Designing a minibinder against peptide deformylase

The target is peptide deformylase from Pseudomonadota: MALLNILCYPDPRLHTVAQPVAEVDARIRQLIRDMAETMYAAPGIGLAATQVNVHQRVMVIDVSDTRDQLQAFINPELTETSAQTKPGEEGCLSVPGIYDTVERSERIRLRALNEEGKAVEIDANGLLAVCIQHEVDHLNGKVFVDYLSALKRMRIKTKMKKRAHAR

The binder starts as: YLLEYLRRGDQVDAEEAGKSFARYLVREGKLSEETIEKARRFYERQGIPPEKAEEAIRYLERVLREQQ

The two are predicted to dock like this:
């Protein structure tokens, strides 16, 4: 079991654009297992490789209440995003203690590879759609606080600095 | 992504965190004193307040004992 270090905002490595995975091999499957274990330990319902300082397009998601429906997505691509959006409160393992409202598309279509390297397509709404958009943003070097006002981002940075000193 | 219901005040509810991870570890057959120690070190590295980390760890230890 390997519990990976999660980068904390405003670490600049969170703004790195991830590179495509060339092949879903044993190394990538091990990364997926480590990310899943880290996600469940933290705990979270989604984790992107960027957050663990791995700059490859890999993310894991489990929105189930039972914590037993893991989905892994490699080279994920949003092929459709609805024009209709909905505000929702989001939190992030890389911005602990911070929750705020972000607008997300209500429905999305995702293409990706699974952990076996097979193509998958998913139509999603609700929490899964929000989570997918949140994690794909991480792979593009974005965190949810990037959508917030400059004043809010400044307050968040101050809060993160205080958290780091309280250790 | 972090769900709001795992939150108490400005921090993750440590008991719910322990329950979530225990559920995973039991399912995978990975709950052991070794994996609990790895979780303890992880919480220290992530800057979780020691009292919160110990609460989650105590829950994992309780579940391990109940398996025996």
């Amino acid at each position: 079991m390997a519990l990976l270090n999660i980068l904390c905002y405003p670490d600049p490595r969170l703004h790195t654009v991830a590179q495509p995975v060339a092949e879903v091999d044993a190394r990538i499957r091990q990364l997926i297992r480590d990310m899943a274990e880290t996600m469940y330990a933290a705990p979270g319902i989604g984790l992107a490789a960027t957050q663990v300082n791995v700059h490859q397009r890999v993310m894991v998601i489990d929105v189930s209440d039972t914590r037993d429906q893991l989905q892994a997505f490699i080279n994920p691509e949003l092929t459709e995003t609805s024009a209709q959006t909905k505000p929702g409160e989001e939190g992030c393992l890389s911005v602990p203690g911070i929750y705020d409202t972000v607008e997300r598309s209500e429905r999305i279509r995702l293409r990706a590879l699974n952990e076996e390297g097979k193509a998958v397509e998913i139509d999603a709404n609700g929490l899964l759609a929000v989570c997918i958009q949140h994690e794909v943003d991480h792979l593009n070097g974005k965190v949810f606080v990037d959508y917030l006002s400059a004043l809010k981002r400044m307050r968040i940075k101050t809060k993160m600095k205080k958290r780091a000193h309280a250790r | 992504y972090l769900l709001e219901y795992l939150r108490r005040g400005d921090q993750v509810d440590a008991e719910e965190a322990g329950k979530s991870f225990a559920r995973y570890l039991v399912r995978e057959g990975k709950l052991s004193e070794e994996t609990i120690e790895k979780a303890r070190r992880f919480y220290e590295r992530q800057g979780i307040p020691p009292e919160k980390a110990e609460e989650a760890i105590r829950y994992l230890e309780r579940v391990l004992r109940e398996q025996q």

Nothing here has been measured, and all structures and effects on binding are a model's predictions.

What do A17T, K30V and Y43F do together? Binder Ala17 rests on target Pro43, Lys30 forms a salt bridge with target Glu37, and Tyr43 hydrogen-bonds to the backbone of target Ala41.

Result: The mutant is predicted to impair binding severely. Thr17 keeps its contact, but the salt bridge and hydrogen bond disappear. Losing these polar links may explain the drop, and the starting design stays.

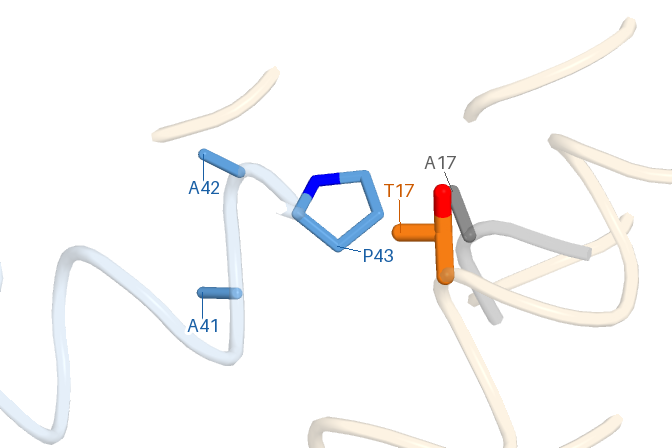
A17T beside target Ala41, Ala42 and Pro43, with the old side chain gray, the new one orange and target residues blue. The close-ups each come from a single predicted structure, whose polar contacts are dashed; the description keeps to bonds found in a majority of the models.

How do L25K and Q46W fare? Binder Leu25 only grazes target Met1, while Gln46, in the second helix, touches target Ile6 and hydrogen-bonds to its backbone.

Result: The calculation disfavors the pair. Lys25 gains a salt bridge to target Glu37 and Trp46 reaches target Ala42 and Leu93, but the Ile6 bond goes and binder Phe21 leaves target Met1 and Tyr40. The new contacts apparently do not repay those displaced.

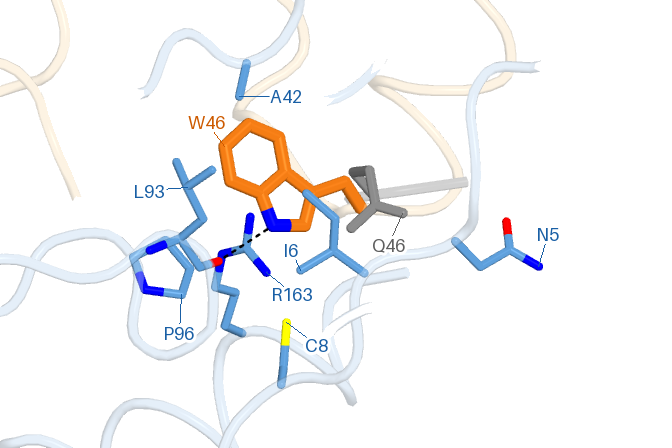
Q46W among target Ile6, Ala42, Leu93 and Arg163.

What about Y1R, F21Y and F42L? Binder Tyr1 occupies a pocket lined by target Ile45, Val130, Cys131 and His134. Phe21 and Phe42, one on each binder helix, share target Leu3 and Ala41.

Result: These changes are expected to reduce affinity greatly. The pose shifts, Arg1 finds no stable partner, and binder Leu2 loses its backbone bond to target Gly91. A long, charged side chain plausibly suits the pocket poorly, though the other changes may contribute.

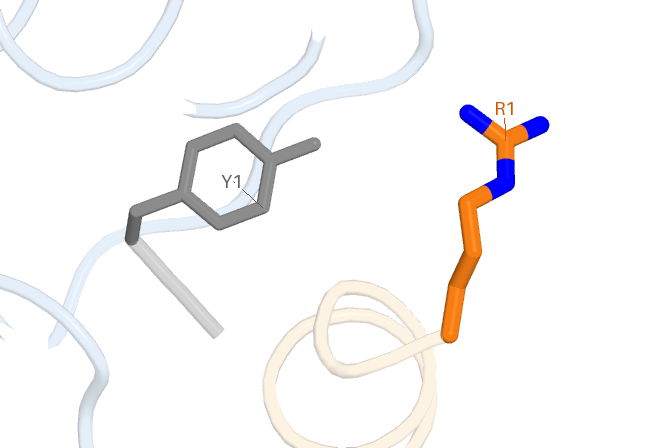
Y1R, with the old binder laid onto the new pose and no target residue near enough to draw.

What follows from L3A and F42I? Binder Leu3 touches target Ile45 and Leu127, and Phe42 covers target Leu3, Thr38, Ala41 and Ala42.

Result: This mutant is far inferior by the score. Ala3 no longer reaches target Leu127, and Ile42 loses target Thr38. Both smaller side chains probably leave the surface less well covered.

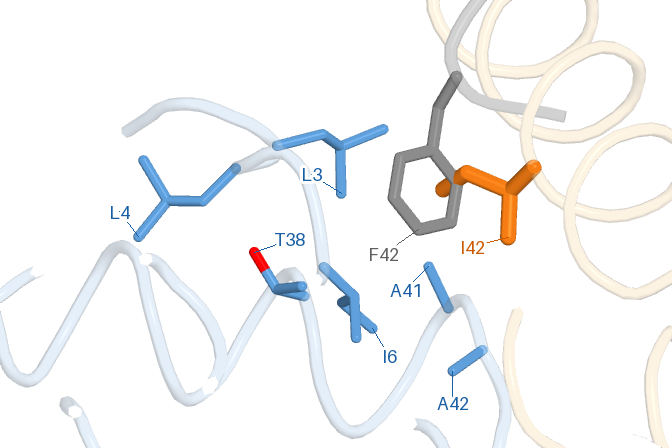
F42I near target Leu3, Thr38, Ala41 and Ala42.

Suppose the changes are Y1L, F21M and Y24R? Binder Tyr1 fills the pocket, Phe21 meets target Met1, Leu3, Tyr40 and Ala41, and Tyr24 lies against target Tyr40 while hydrogen-bonding to target Glu37.

Result: The calculation strongly disfavors them. Leu1 keeps the backbone bonds but loses target Leu127 and Val130, Met21 retains only target Ala41, and Arg24 only target Tyr40. Removing these aromatic rings seems to thin the interface.

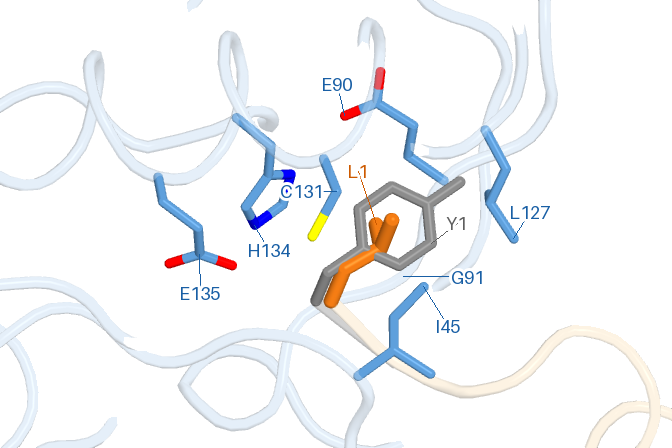
Y1L among target Ile45, Glu90, Cys131 and His134.

And if Y24R comes with R7I? Binder Arg7, in the opening loop, leans on target Tyr99, while Tyr24 contacts target Glu37 and Tyr40.

Result: The pair is predicted to impair binding. Ile7 makes no lasting contact, and Arg24 forms no salt bridge with target Glu37 despite their opposite charges. Either loss could be responsible.

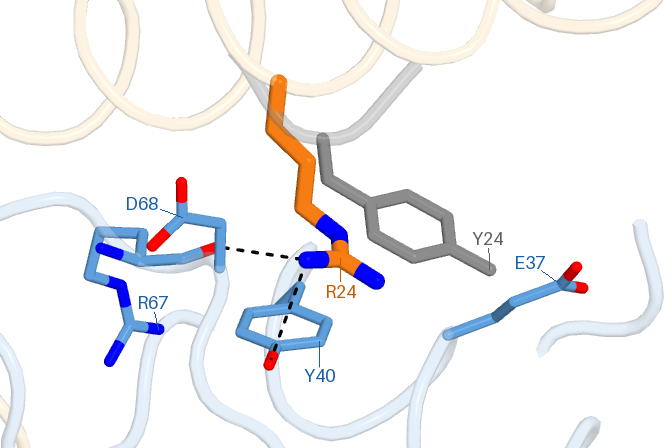
Y24R near target Glu37, Tyr40, Arg67 and Asp68.

What happens with Y24R, F42L and E44Y? The binder's Tyr24 and Phe42 both lie on the target helix running through Glu37 and Ala41, and its Glu44 backbone bonds to target Arg167.

Result: A large reduction in affinity is expected. The model cannot place this binder reliably, so there are no contacts to explain why.

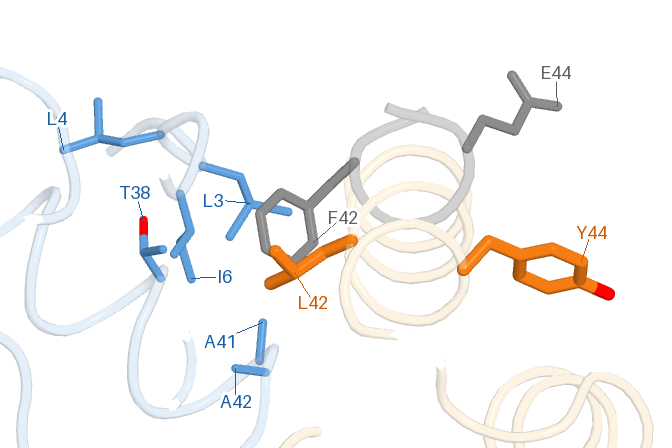
F42L and E44Y, with target Leu3, Thr38, Ala41 and Ala42.

Do Y1M and K19R matter? Binder Tyr1, besides filling the pocket, hydrogen-bonds to the backbone of target Glu89. Binder Lys19 has no regular partner.

Result: The score is about level, and neither change is kept. The new methionine gives up target Glu89 and Leu127 but holds the other pocket contacts, including Val130, which leucine misses. A flexible nonpolar chain can apparently stand in for the ring.

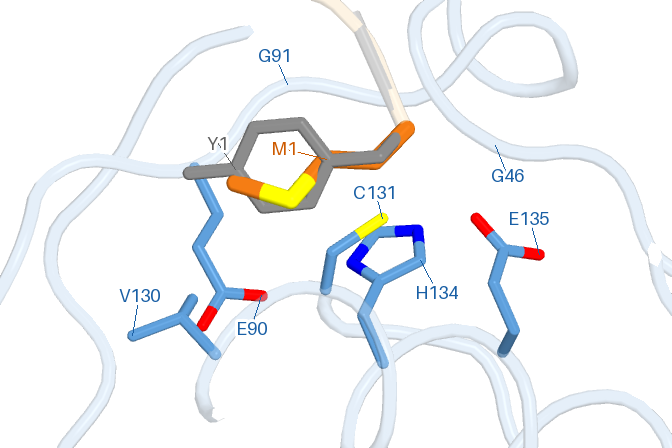
Y1M among target Gly46, Val130, Cys131, His134 and Glu135.

What if K19R is paired with L6F? Binder Leu6 touches target Pro43, and binder Lys19 lies outside the contact surface.

Result: Predicted binding hardly moves, so the starting design stays. Phe6 adds target Arg67, while binder Ser20 loses target Pro43, perhaps an even trade.

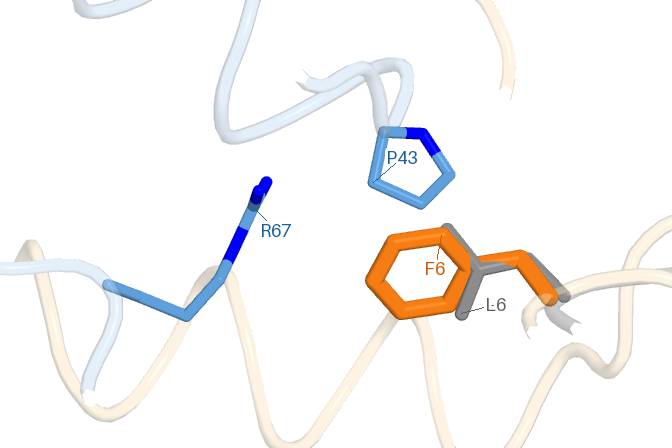
L6F beside target Pro43 and Arg67.

Where do L3D, S20I and F21Y lead? Binder Leu3 meets target Ile45 and Leu127, Ser20 touches target Pro43, and Phe21 sits against target Met1, Leu3, Tyr40 and Ala41.

Result: The mutant is expected to enhance affinity and becomes the best design so far. Asp3 forms a salt bridge with target Arg67, Ile20 spans target Tyr40, Pro43 and Arg67, and the Tyr21 hydroxyl bonds to target Glu37, as binder Tyr24 ceases to. Charge pairing, wider nonpolar contact and the new bond may each help.

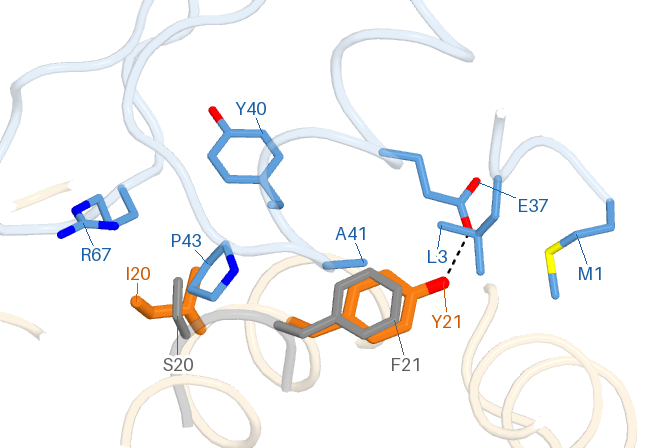
F21Y and S20I against target Glu37, Tyr40, Pro43 and Arg67.

On this new background, what do Y1F, L2V and I20S do? Binder Tyr1 is in the pocket, Leu2 lies along target Gly91, Cys92, Leu93 and Tyr99, and Ile20 covers target Tyr40, Pro43 and Arg67.

Result: The calculation shows no clear preference, and the changes are dropped. Phe1 and Val2 keep the same partners. Ser20 hydrogen-bonds to target Arg67 and the Tyr40 backbone, possibly offsetting its smaller surface and the loss of binder Asp3's salt bridge.

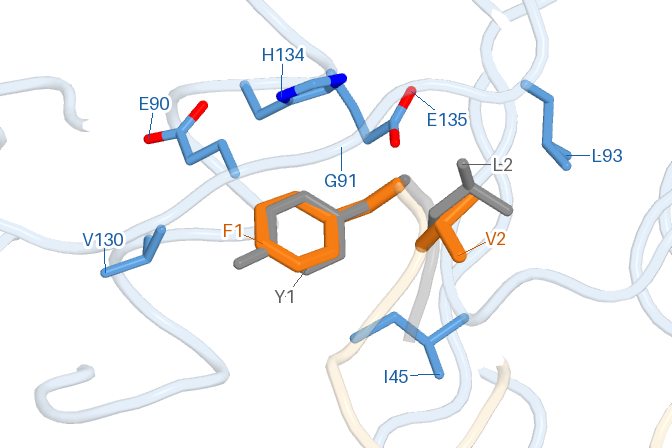
Y1F and L2V among target Ile45, Gly91, Leu93 and His134.

How does the loop take D10V and V12F? In the best design so far, Asp10 touches target Gly97 and Val12 touches target Pro43.

Result: Expected affinity is much the same, and neither is adopted. The Val10 backbone bonds to target Tyr99, while Phe12 merely brushes target Ala42. The extra nonpolar surface seems to find little to cover.

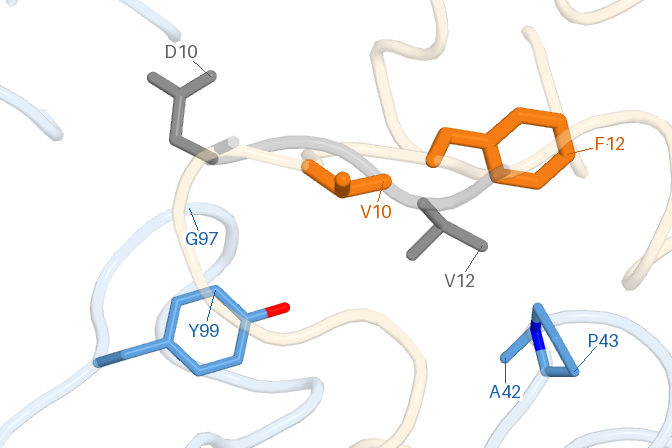
D10V and V12F near target Ala42, Pro43, Gly97 and Tyr99.

What of Y1M with L2Y? Binder Tyr1 pairs its backbone with target Ile45 and Gly46, and Leu2 does so with target Gly91.

Result: The mutant roughly ties by the score and is set aside. The backbone bonds persist, methionine again lacks target Leu127, and Tyr2 touches what leucine did. That preserved arrangement probably explains the tie.

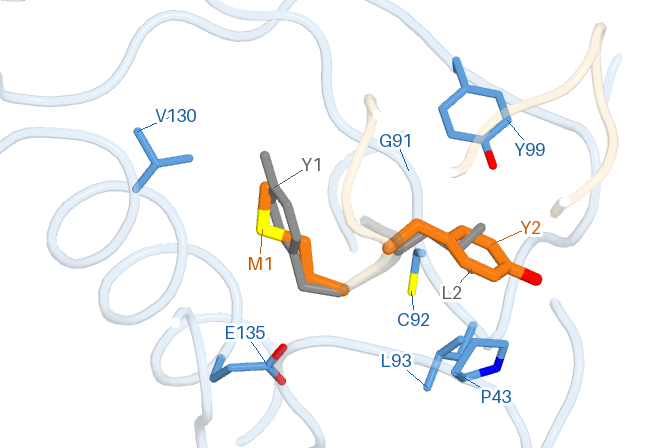
Y1M and L2Y with target Gly91, Cys92, Leu93, Tyr99 and Val130.

And Y1M with E4P? Binder Tyr1 reaches target Leu127 in the pocket, and Glu4 sits near target Glu89, another negative charge.

Result: The pair is predicted to improve binding, and both changes enter the best design so far. Methionine holds the pocket, while Pro4 rests on target Glu89 and Leu127. Since Y1M appears earlier in neutral mutants, a reasonable inference is that proline helps by removing repulsion and covering Leu127, though it is not tried alone.

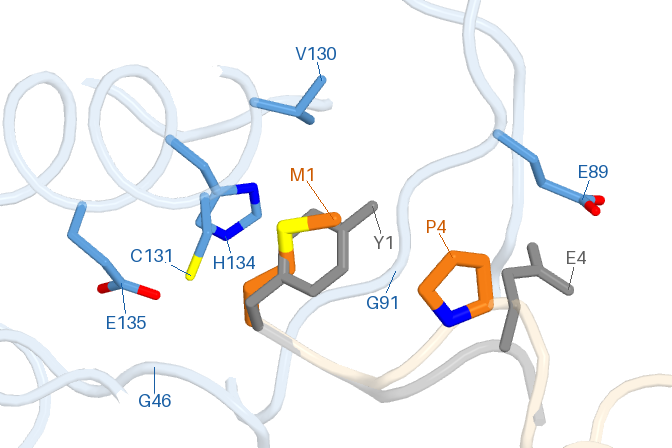
Y1M and E4P with target Glu89, Val130, Cys131 and His134.

What comes of R27L, F42I and R45H? Binder Arg27 bonds to the backbone of target Arg67, Phe42 covers target Leu3, Thr38 and Ala41, and Arg45 bonds to target Asn5 and the target Leu3 backbone.

Result: The mutant is inferior by the score. Leu27 only skims target Asp68, Ile42 loses target Leu3, and His45 moves to target Ile6 and Cys8. The lost arginine hydrogen bonds and the missing ring could both count.

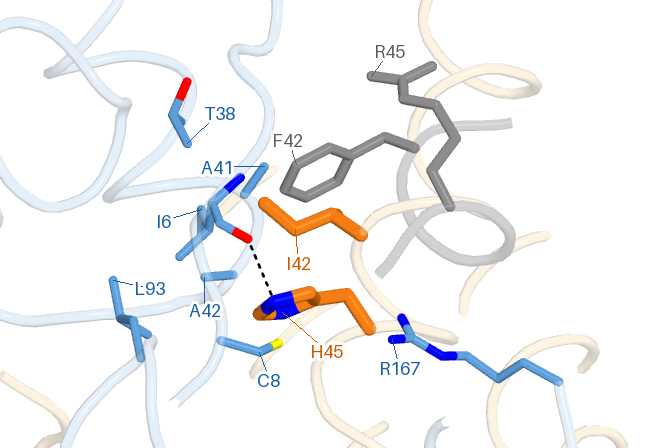
F42I and R45H near target Ile6, Cys8, Thr38 and Ala41.

How do L2M, Y21N and Y43S turn out? Binder Leu2 lies by target Leu93 and Tyr99, Tyr21 contacts target Leu3, Glu37, Tyr40 and Ala41, and Tyr43 bonds to that alanine's backbone.

Result: They are disfavored by the calculation. Met2 preserves leucine's contacts, but Asn21 keeps only target Ala41 and Ser43 holds nothing steadily. The short polar side chains probably lack the tyrosines' reach.

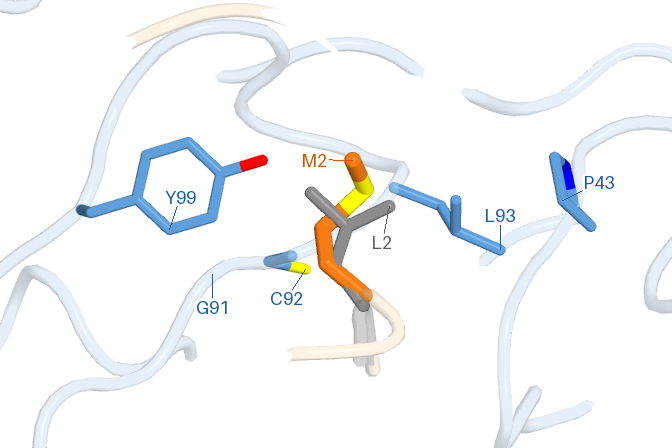
L2M beside target Gly91, Cys92, Leu93 and Tyr99.

What is the effect of L2W, Y24F and K30L? Binder Leu2 adjoins target Gly91 through Leu93, Tyr24 lies on target Glu37 and Tyr40, and Lys30 now touches target Met1.

Result: The changes are expected to reduce affinity. Phe24 and Leu30 keep those partners, and Trp2 adds target Pro43, Pro96 and a bond to the Cys92 backbone. However, binder Ile20 loses Pro43 and binder Arg27 loses its bond to target Arg67, so the larger ring may be disturbing the fit elsewhere.

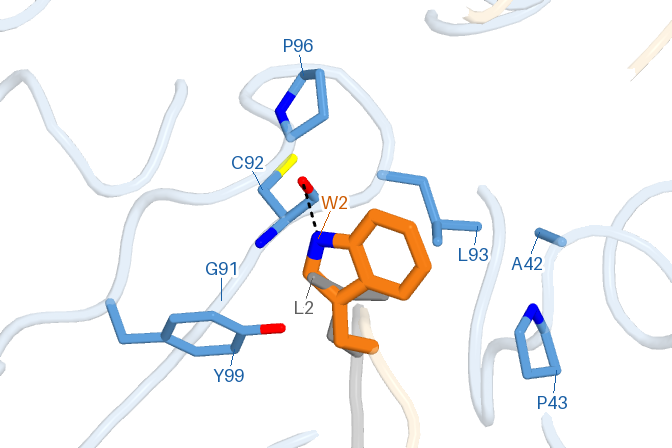
L2W among target Pro43, Cys92, Leu93, Pro96 and Tyr99.

What do L2W and K30L do with binder Tyr24 left alone? Again Leu2 starts beside target Gly91 through Leu93, and Lys30 beside target Met1.

Result: This mutant too is predicted to impair binding, so the loss does not require Y24F. Trp2 makes the same additions, and binder Arg27 again loses its bond. The contacts do not settle which change is responsible.

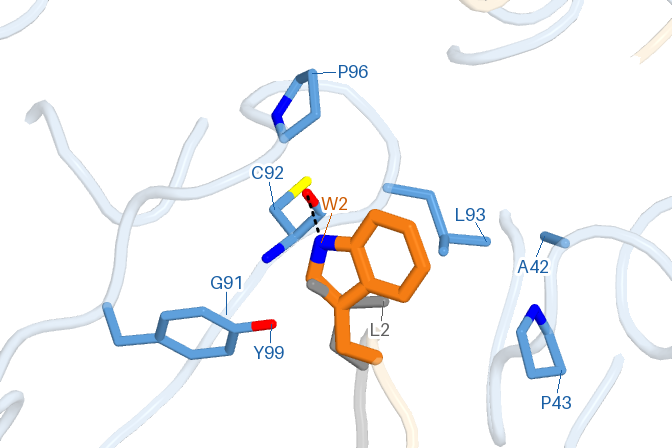
L2W with target Pro43, Gly91, Cys92 and Pro96.

The best design overall carries Y1M, L3D, E4P, S20I and F21Y, and is far superior to the start by the score, with a confidently predicted interface: MLDPYLRRGDQVDAEEAGKIYARYLVREGKLSEETIEKARRFYERQGIPPEKAEEAIRYLERVLREQQ

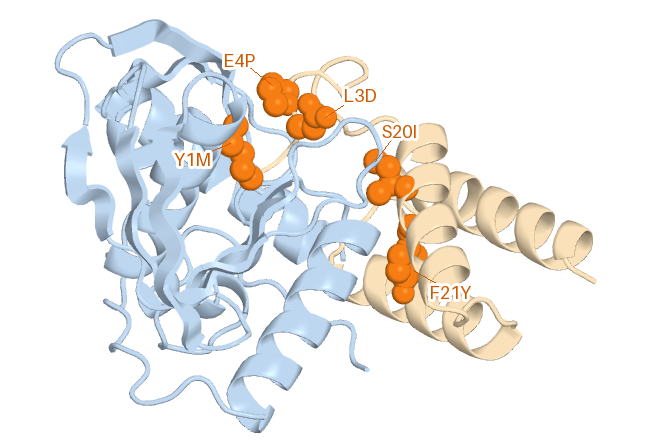
The final complex, with the target pale blue, the binder pale orange and the side chains that differ from the start as orange spheres.

What, then, does this target want? The predictions favor a binder whose first two residues pair their backbone with target Ile45, Gly46 and Gly91. Binder position 1 accepts methionine, tyrosine or phenylalanine, and position 2 leucine, valine or tyrosine. Just beyond, they favor aspartate at 3 near target Arg67, and proline rather than an acid at 4 beside target Glu89, each as part of a combination.

Along the binder's helices, the predictions favor aromatic rings at 21, 24, 42 and 43, facing target Leu3 and the stretch from Glu37 to Ala41, with tyrosines at 21 and 43 adding hydrogen bonds. The best design also has isoleucine at 20, though serine appears tolerable, and keeps Arg27, Arg45 and Gln46, long polar side chains that reach the target's backbone.

The calculation disfavors mutants with arginine or leucine at binder position 1, tryptophan at 2 or 46, or nonaromatic replacements for the helix rings. These changes always come with others, so each warning is an inference. Added bulk and added contacts do not by themselves raise predicted affinity, particularly when existing hydrogen bonds are lost.